Biochemist: The target is an SRPBCC domain-containing protein from Nocardia: MSRSRARLHTIDGYVLRFERDLVWQPPERLWSLLTEERTPAVGGPAPVRSTNAHVEAGELVGVEPPRRLEYRWRHDGAVAGTVRWSFEADPDLGVRVELRQTLPDGLARLRPELLAAWHVQLELFFAATQGDIRCPWPADRVAALTARYAAGLGE

The starting design is an 88-residue minibinder: MSDLDFKIVIEKNGVTLQLTDDGKATLLDYPGFRINLDEDITVAEDKDGEYHVYLNKAKIAGLSEEEVEEIAEEALEEFLRRKAELEQ

Structure prediction before any mutation:
Amino acid sequence: MSRSRARLHTIDGYVLRFERDLVWQPPERLWSLLTEERTPAVGGPAPVRSTNAHVEAGELVGVEPPRRLEYRWRHDGAVAGTVRWSFEADPDLGVRVELRQTLPDGLARLRPELLAAWHVQLELFFAATQGDIRCPWPADRVAALTARYAAGLGE
Amino acid sequence: MSDLDFKIVIEKNGVTLQLTDDGKATLLDYPGFRINLDEDITVAEDKDGEYHVYLNKAKIAGLSEEEVEEIAEEALEEFLRRKAELEQ
Repeated sequence: MSRSRARLHTIDGYVLRFERDLVWQPPERLWSLLTEERTPAVGGPAPVRSTNAHVEAGELVGVEPPRRLEYRWRHDGAVAGTVRWSFEADPDLGVRVELRQTLPDGLARLRPELLAAWHVQLELFFAATQGDIRCPWPADRVAALTARYAAGLGE
Repeated sequence: MSDLDFKIVIEKNGVTLQLTDDGKATLLDYPGFRINLDEDITVAEDKDGEYHVYLNKAKIAGLSEEEVEEIAEEALEEFLRRKAELEQ
């Protein structure tokens, strides 16, 4: 129990979160799309296709089908944090999708690029839930979003 | 191309910022008044008047709980001094 007059928090880095509610999408369908019908296991490789050039998917550290997949991510070969996909069902409203990435202070410069790449990857993932599955990676859009996020964060 | 239909949030140091699709940040959780004392220490007073001290893990690596509490108390004292200067 702390004796200080302030609540203490020990931190390293940032958390990036992306959230969306989808109607009429069961978590099992999202899980199948995310894992590409594979059966993930803790300690094994993440079955997630990485289209984000800054995020190498690494070892799975959490698997709770159909609701949660969590894996380490690497940057330049070194573990940099974790990525978690969560699908929380609401029987009346649909499913809440959350992507959460931890990012150490030493990689803070990557925030605009990570935000832009996840933004586009999630757009493609959500399009796939509607049957649109063969869009090429839109590098010009990613670059434009990176510039926008860099400008917004640098202010 | 869809309107941004998902929420983008960055969290650090007790601050939660929601981003718009033009990259601008809107404070989602307002911790009240805060001062970044240095790159490793931030102190904030939230809207209920409670104080929060945020310490980078690297700064306190290897320190005892007592040493960490001493750093936090010194940080709070400096925050209060600077807050008083800014208010008049």

Where do they meet?

Structural biologist: The binder's first strand pairs with the target's Val15 to Glu19, and its sixth with Arg7 to Ile11. Other binder side chains reach target helices around His119 and Tyr149. All structures here, and the effect of every edit, come from computer prediction rather than measurement.

Biochemist: The first round tries Val9Ile and Lys57Arg. What do those residues touch?

Structural biologist: Val9 pairs with and rests against target Arg17, while Lys57 shares a backbone hydrogen bond with target Ile11. Predicted binding is about the same, so the starting design remains the current lead. Both backbone links survive, probably explaining the tolerance, and Arg57 adds contact with target Thr10.

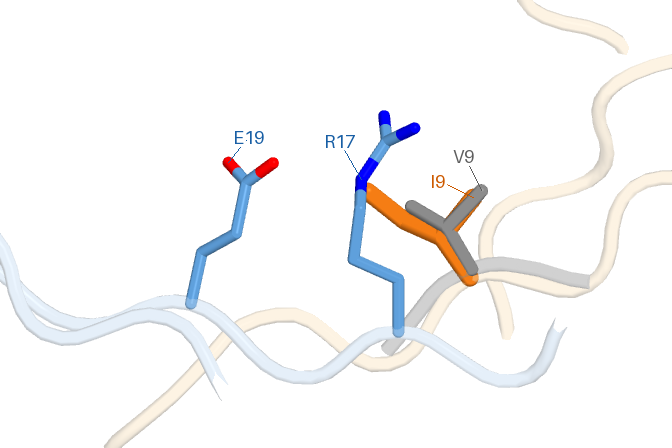
Val9Ile beside target Arg17 and Glu19, with the old side chain gray, the new one orange and target residues blue. These views use one predicted model apiece and draw its polar contacts as dashes; the description keeps to bonds found in a majority of the models.

Biochemist: What about Phe6Tyr with Leu76His?

Structural biologist: Phe6 sits among target Phe18, Arg20, His119, Leu122 and Phe126; helical Leu76 touches target Arg5. The pair is predicted to bind far worse, with no reliable arrangement. Burying a hydroxyl in that largely hydrophobic pocket may be costly, though His76 could contribute.

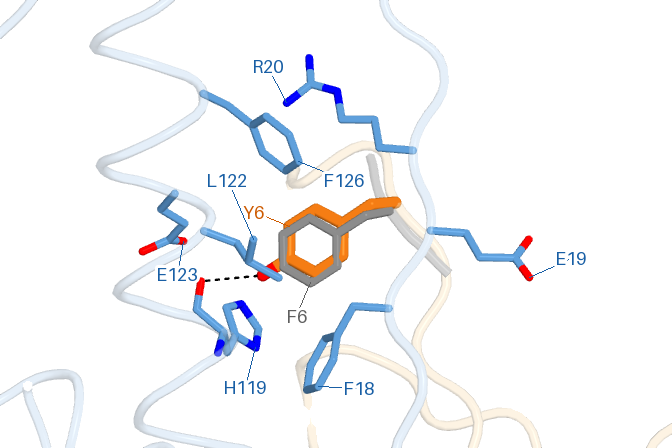
Phe6Tyr among target Phe18, His119, Leu122 and Phe126.

Biochemist: And Phe6Leu with Lys57Leu?

Structural biologist: These alter the same pocket residue and the partner of target Ile11. Predicted binding is essentially unchanged. Leu6 keeps the pocket contacts except Arg20, and Leu57 touches target Thr10, Ile11 and Asp12. The pocket apparently accepts a hydrocarbon without a ring.

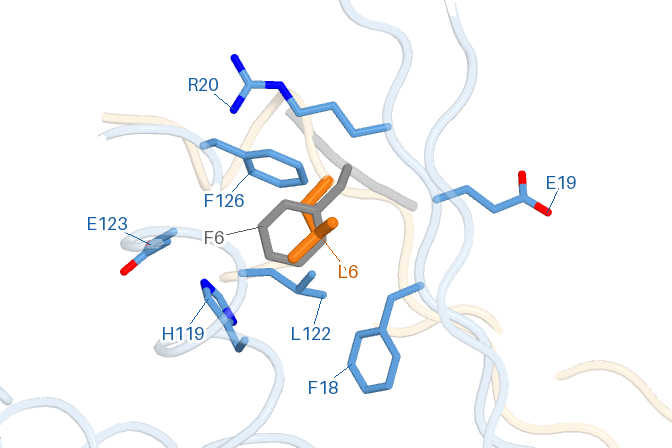
Phe6Leu near target Phe18, His119, Leu122 and Phe126.

Biochemist: Next, Leu19Tyr and Val53Thr?

Structural biologist: Leu19 lies against target Leu115 and Tyr149; Val53 pairs with target Arg7 and His9 and touches Leu8. Predicted binding is weaker, and the placement uncertain. Both edits bring hydroxyls to hydrophobic contacts, so either might be responsible.

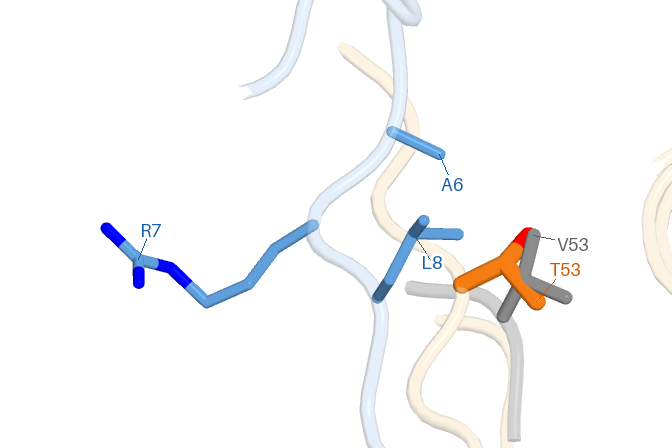
Val53Thr near target Ala6, Arg7 and Leu8, overlaid on the earlier design's pose.

Biochemist: How about Val9Tyr, Asp38Ser and Glu70Arg?

Structural biologist: Only Val9 has a steady partner, target Arg17. The trio is predicted to boost binding and becomes the current lead. Tyr9 keeps the backbone pairing and covers both target Arg17 and Glu19, as a broad ring can. That may help, but the other edits also make the binder less negative, so the cause is unresolved.

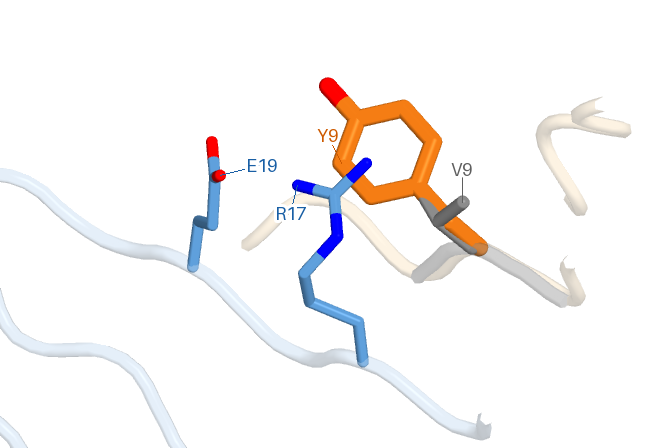
Val9Tyr beside target Arg17 and Glu19.

Biochemist: Then Gly23Tyr, Lys57Met and Glu77Gln?

Structural biologist: Gly23 grazes target Arg148, Tyr149, Gly152 and Leu153; Lys57 pairs with target Ile11, and Glu77 brushes target Arg5. This variant is predicted to bind worse. Tyr23 reaches target His119, Leu145, Arg148 and Tyr149, but binder Leu19 loses target Leu115. Perhaps the ring wedges the surfaces apart.

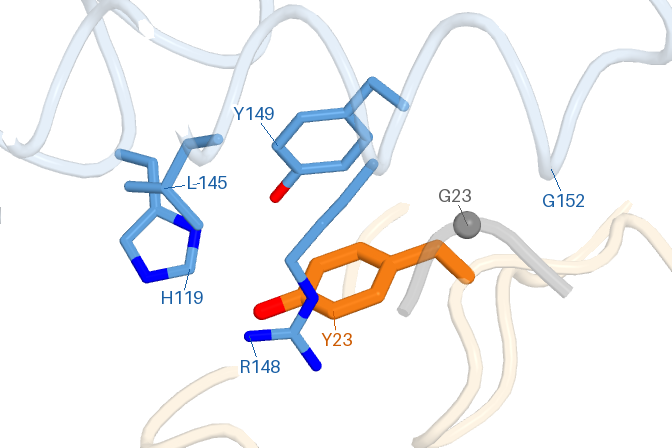
Gly23Tyr among target His119, Leu145, Arg148 and Tyr149.

Biochemist: What of Ile10Val, Asn13Asp, Gly23Met and His52Phe?

Structural biologist: Ile10 contacts target Leu16 and Leu153. Asn13 skims target Ile11, Gly23 skims the helix around target Tyr149, and His52 touches target Arg7 and hydrogen-bonds to His9. Predicted binding is far weaker, without a dependable pose. Reduced packing, added charge, crowding or the lost hydrogen bond could each matter.

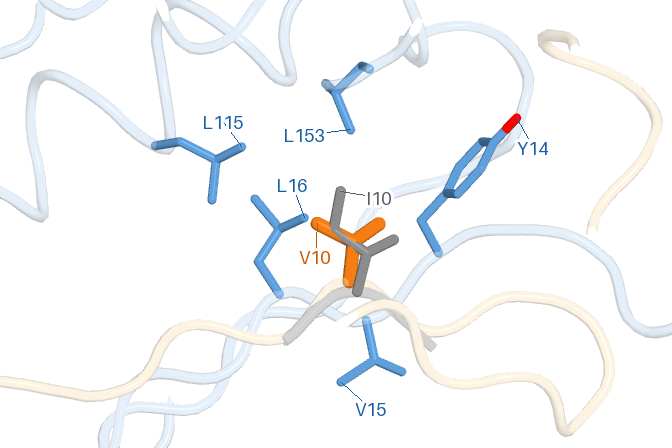
Ile10Val near target Tyr14, Leu16 and Leu153.

Biochemist: And Tyr54Trp, Leu55Arg and Glu73Met?

Structural biologist: Tyr54 rests on target His9 and Ile11; Leu55 pairs with both and touches Leu8. Glu73 has no steady partner in the current lead. The set is predicted to diminish binding greatly, leaving no trustworthy complex. Extra bulk and a charge near target Leu8 may disturb the strand pairing.

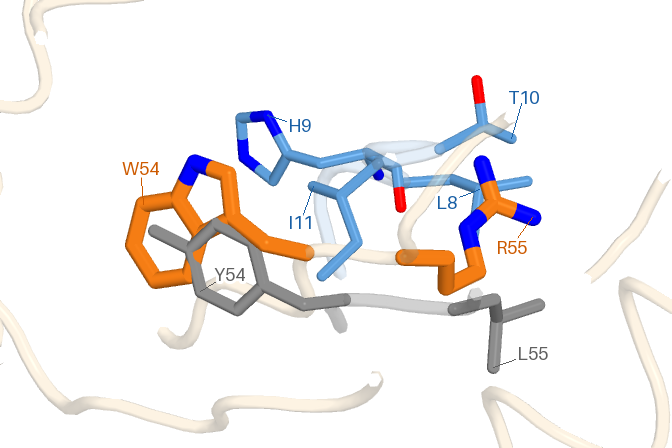
Leu55Arg and Tyr54Trp along target Leu8 to Ile11, overlaid on the earlier design's pose.

Biochemist: What about Leu19Phe, Tyr51His, Lys57Arg and Leu80Phe?

Structural biologist: On the target, Leu19 touches Leu115, Tyr51 meets Ala6 and Arg7, Lys57 pairs with Ile11, and Leu80 grazes Arg5. Predicted binding is weaker. Yet Phe19 adds target Tyr149, Gly152 and Leu153, and Arg57 forms a salt bridge with target Asp12. Those contacts don't explain the decline.

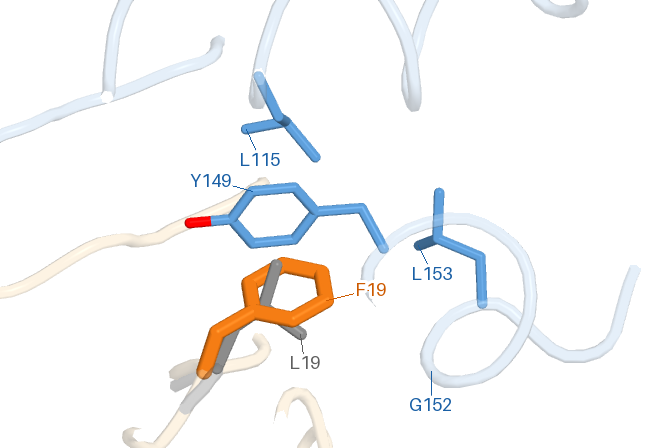
Leu19Phe among target Leu115, Tyr149, Gly152 and Leu153.

Biochemist: Now Asp5Gln, Phe6Asn and Thr16His?

Structural biologist: Phe6 fills its pocket, while Asp5 and Thr16 only brush target Arg20 and Arg17, respectively. The result is predicted to bind far worse, with no convincing placement. I suspect Asn6 most, since a small polar amide poorly matches target Phe18, Leu122 and Phe126.

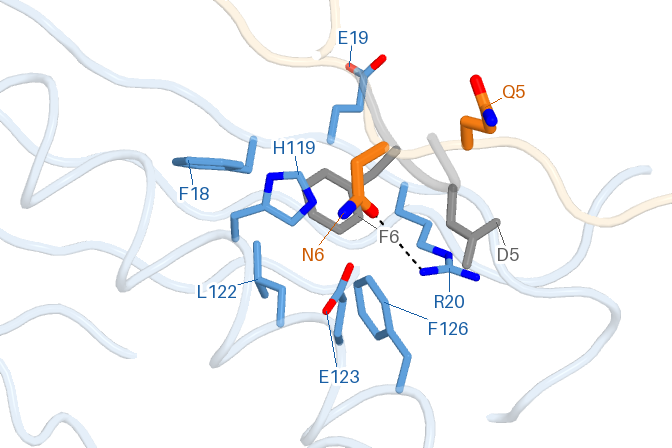
Phe6Asn and Asp5Gln near target Phe18, Arg20, Leu122 and Phe126.

Biochemist: How do Ile10Arg, Leu19Met, Asp22Glu and Glu73Lys fare?

Structural biologist: Ile10 lies against target Leu16 and Leu153, Leu19 against target Leu115. Asp22 skims target Arg148, and Glu73 lacks a steady contact. Predicted binding is much weaker, and the pose unresolved. Burying Arg10 between leucines is a plausible cause, though it isn't tested alone.

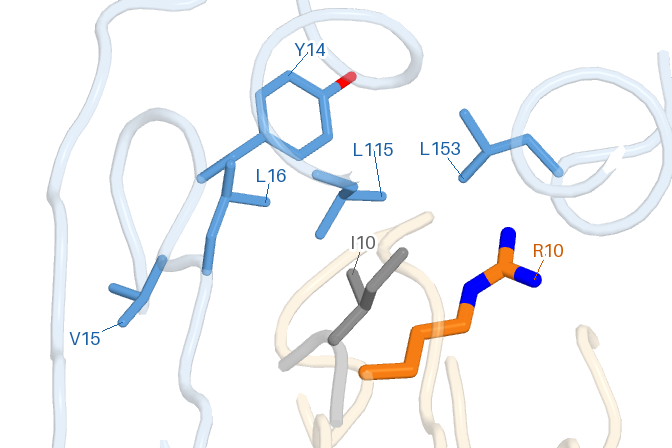
Ile10Arg near target Leu16, Leu115 and Leu153.

Biochemist: And Asn13Leu with Asp29Pro?

Structural biologist: Both sit in loops, Asn13 just reaching target Ile11 and Asp29 holding no steady contact. The pair is predicted to bind better and becomes the current lead. Leu13 settles against target Ile11, a natural hydrophobic match, and binder Asp21 regains a hydrogen bond to target Arg148. Pro29 might also help by stiffening its loop.

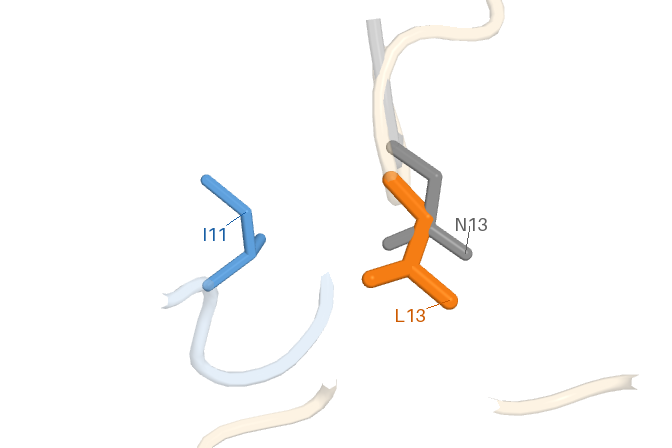
Asn13Leu beside target Ile11.

Biochemist: Next, Leu55Tyr and Glu69Tyr?

Structural biologist: Leu55 touches target Leu8 within the strand pairing; Glu69 grazes target Met1 and Arg3. Together they are predicted to diminish binding. Tyr69 hydrogen-bonds to target Arg3, but Tyr55 loses target Leu8 and binder Ile10 loses target Tyr14. The large ring at 55 may fit poorly.

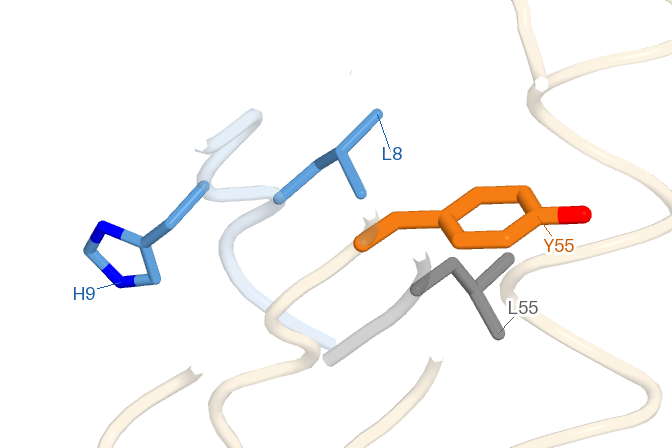
Leu55Tyr near target Leu8 and His9.

Biochemist: What about Phe6His, Glu69Thr and Leu80Phe?

Structural biologist: Phe6 occupies the pocket by target Leu122 and Phe126, while Glu69 and Leu80 skim the target's N-terminal residues. Predicted binding is far weaker, with no credible pose. Every polar replacement at 6 accompanies a large loss whereas leucine doesn't, suggesting that hydrophobicity matters more than a ring.

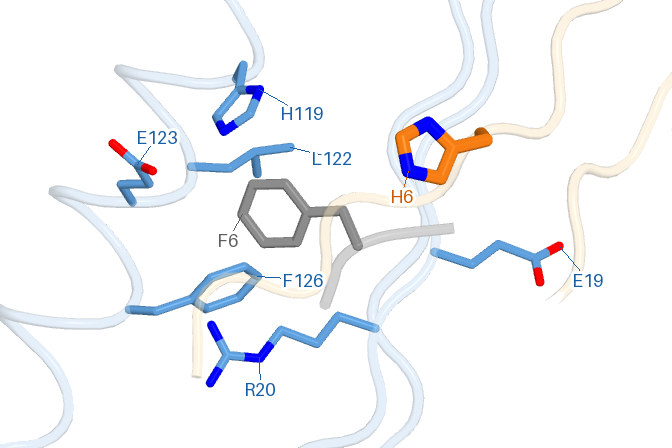
Phe6His near target His119, Leu122 and Phe126, overlaid on the earlier design's pose.

Biochemist: And Thr20Ala with Asn56Ser?

Structural biologist: Thr20 brushes target Tyr149, and Asn56 hydrogen-bonds to target Asp105. Predicted binding hardly moves, so the current lead stays. Ser56 gives up that bond and only grazes target Ile11. The bond seems dispensable, perhaps because water can replace it.

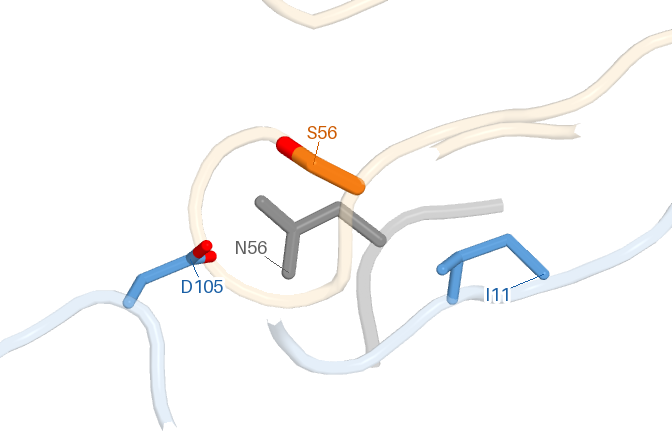
Asn56Ser near target Ile11 and Asp105.

Biochemist: Then Leu13Asp, Asp22Met and Leu76Arg?

Structural biologist: Their target partners are Ile11, Arg148 (lightly) and Arg5, respectively. This design is predicted to bind much worse and finds no reliable placement. Asp13 puts charge against a hydrophobic side chain, and Arg76 may repel target Arg5; either could explain it.

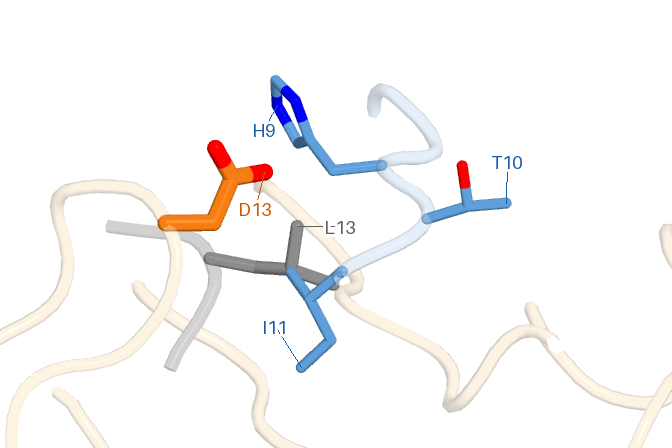
Leu13Asp near target His9, Thr10 and Ile11.

Biochemist: What about Leu19Val and Leu55His, together with Thr20Ala and Asn56Ser?

Structural biologist: Leu19 touches target Leu115 and Tyr149, Leu55 touches target Leu8, and the other two again face target Tyr149 and Asp105. Predicted binding is stronger, making this the current lead. Val19 keeps only target Tyr149. His55 retains its backbone bonds but leaves target Leu8, which binder Ala72 now contacts. Since the other pair was neutral alone, Val19, His55 or both probably contribute, perhaps by letting the surfaces settle closer.

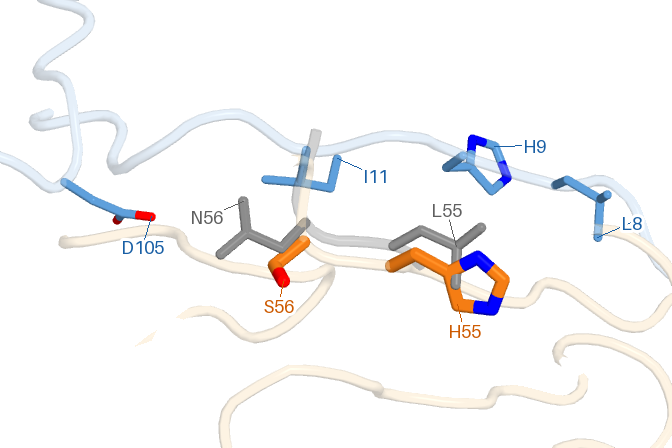
Leu55His and Asn56Ser near target Leu8, His9, Ile11 and Asp105.

Biochemist: And Asn36Glu, Val43Ala and Val68Thr?

Structural biologist: Only Val68 reaches the target, lightly touching Leu8. The edits are predicted to diminish binding. Thr68 still grazes target Leu8, so contacts offer no explanation; replacing two valines might loosen the binder's own fold.

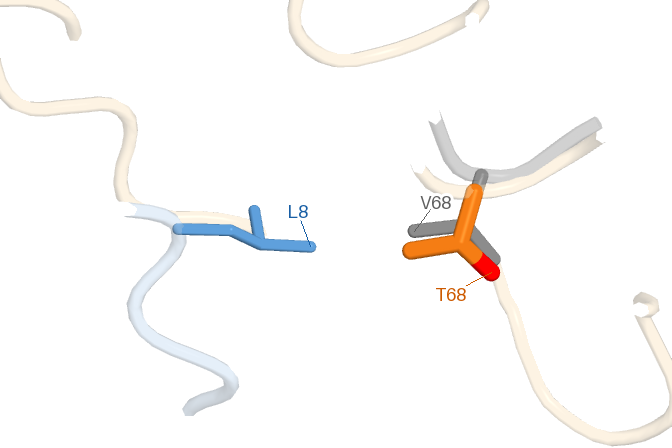
Val68Thr near target Leu8, with the old binder overlaid on the new pose.

Biochemist: Which design comes out best overall?

Structural biologist: The one carrying Val9Tyr, Asn13Leu, Leu19Val, Thr20Ala, Asp29Pro, Asp38Ser, Leu55His, Asn56Ser and Glu70Arg. It is predicted to bind far better than the start, with a confidently modelled interface: MSDLDFKIYIEKLGVTLQVADDGKATLLPYPGFRINLSEDITVAEDKDGEYHVYHSKAKIAGLSEEEVERIAEEALEEFLRRKAELEQ

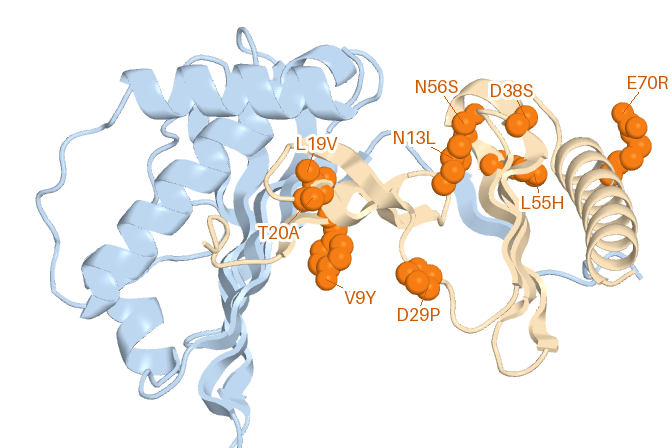
The final complex, with the target pale blue, the binder pale orange and side chains differing from the start as orange spheres.

Biochemist: So what does this target want?

Structural biologist: The predictions favor two paired strands: binder residues 7 to 11 along target Val15 to Glu19, and 51 to 57 along target Arg7 to Ile11. They favor phenylalanine or leucine at binder position 6, isoleucine at 10 against target Leu16 and Leu153, tyrosine at 9 over target Arg17 and Glu19, and leucine at 13 against target Ile11. The best design also has compact valine at 19 and histidine at 55, and keeps salt bridges from Glu11, Lys12, Glu73 and Glu77 to target Arg17, Asp105 and, for both of the latter glutamates, Arg5. Binder positions 56 and 57 look tolerant.

Most edits came in groups, so individual effects remain inferences. Still, the predictions argue against polar residues at binder position 6, charge at 10 or 13, large rings at 19, bulk at 23, and arginine or tyrosine at 55.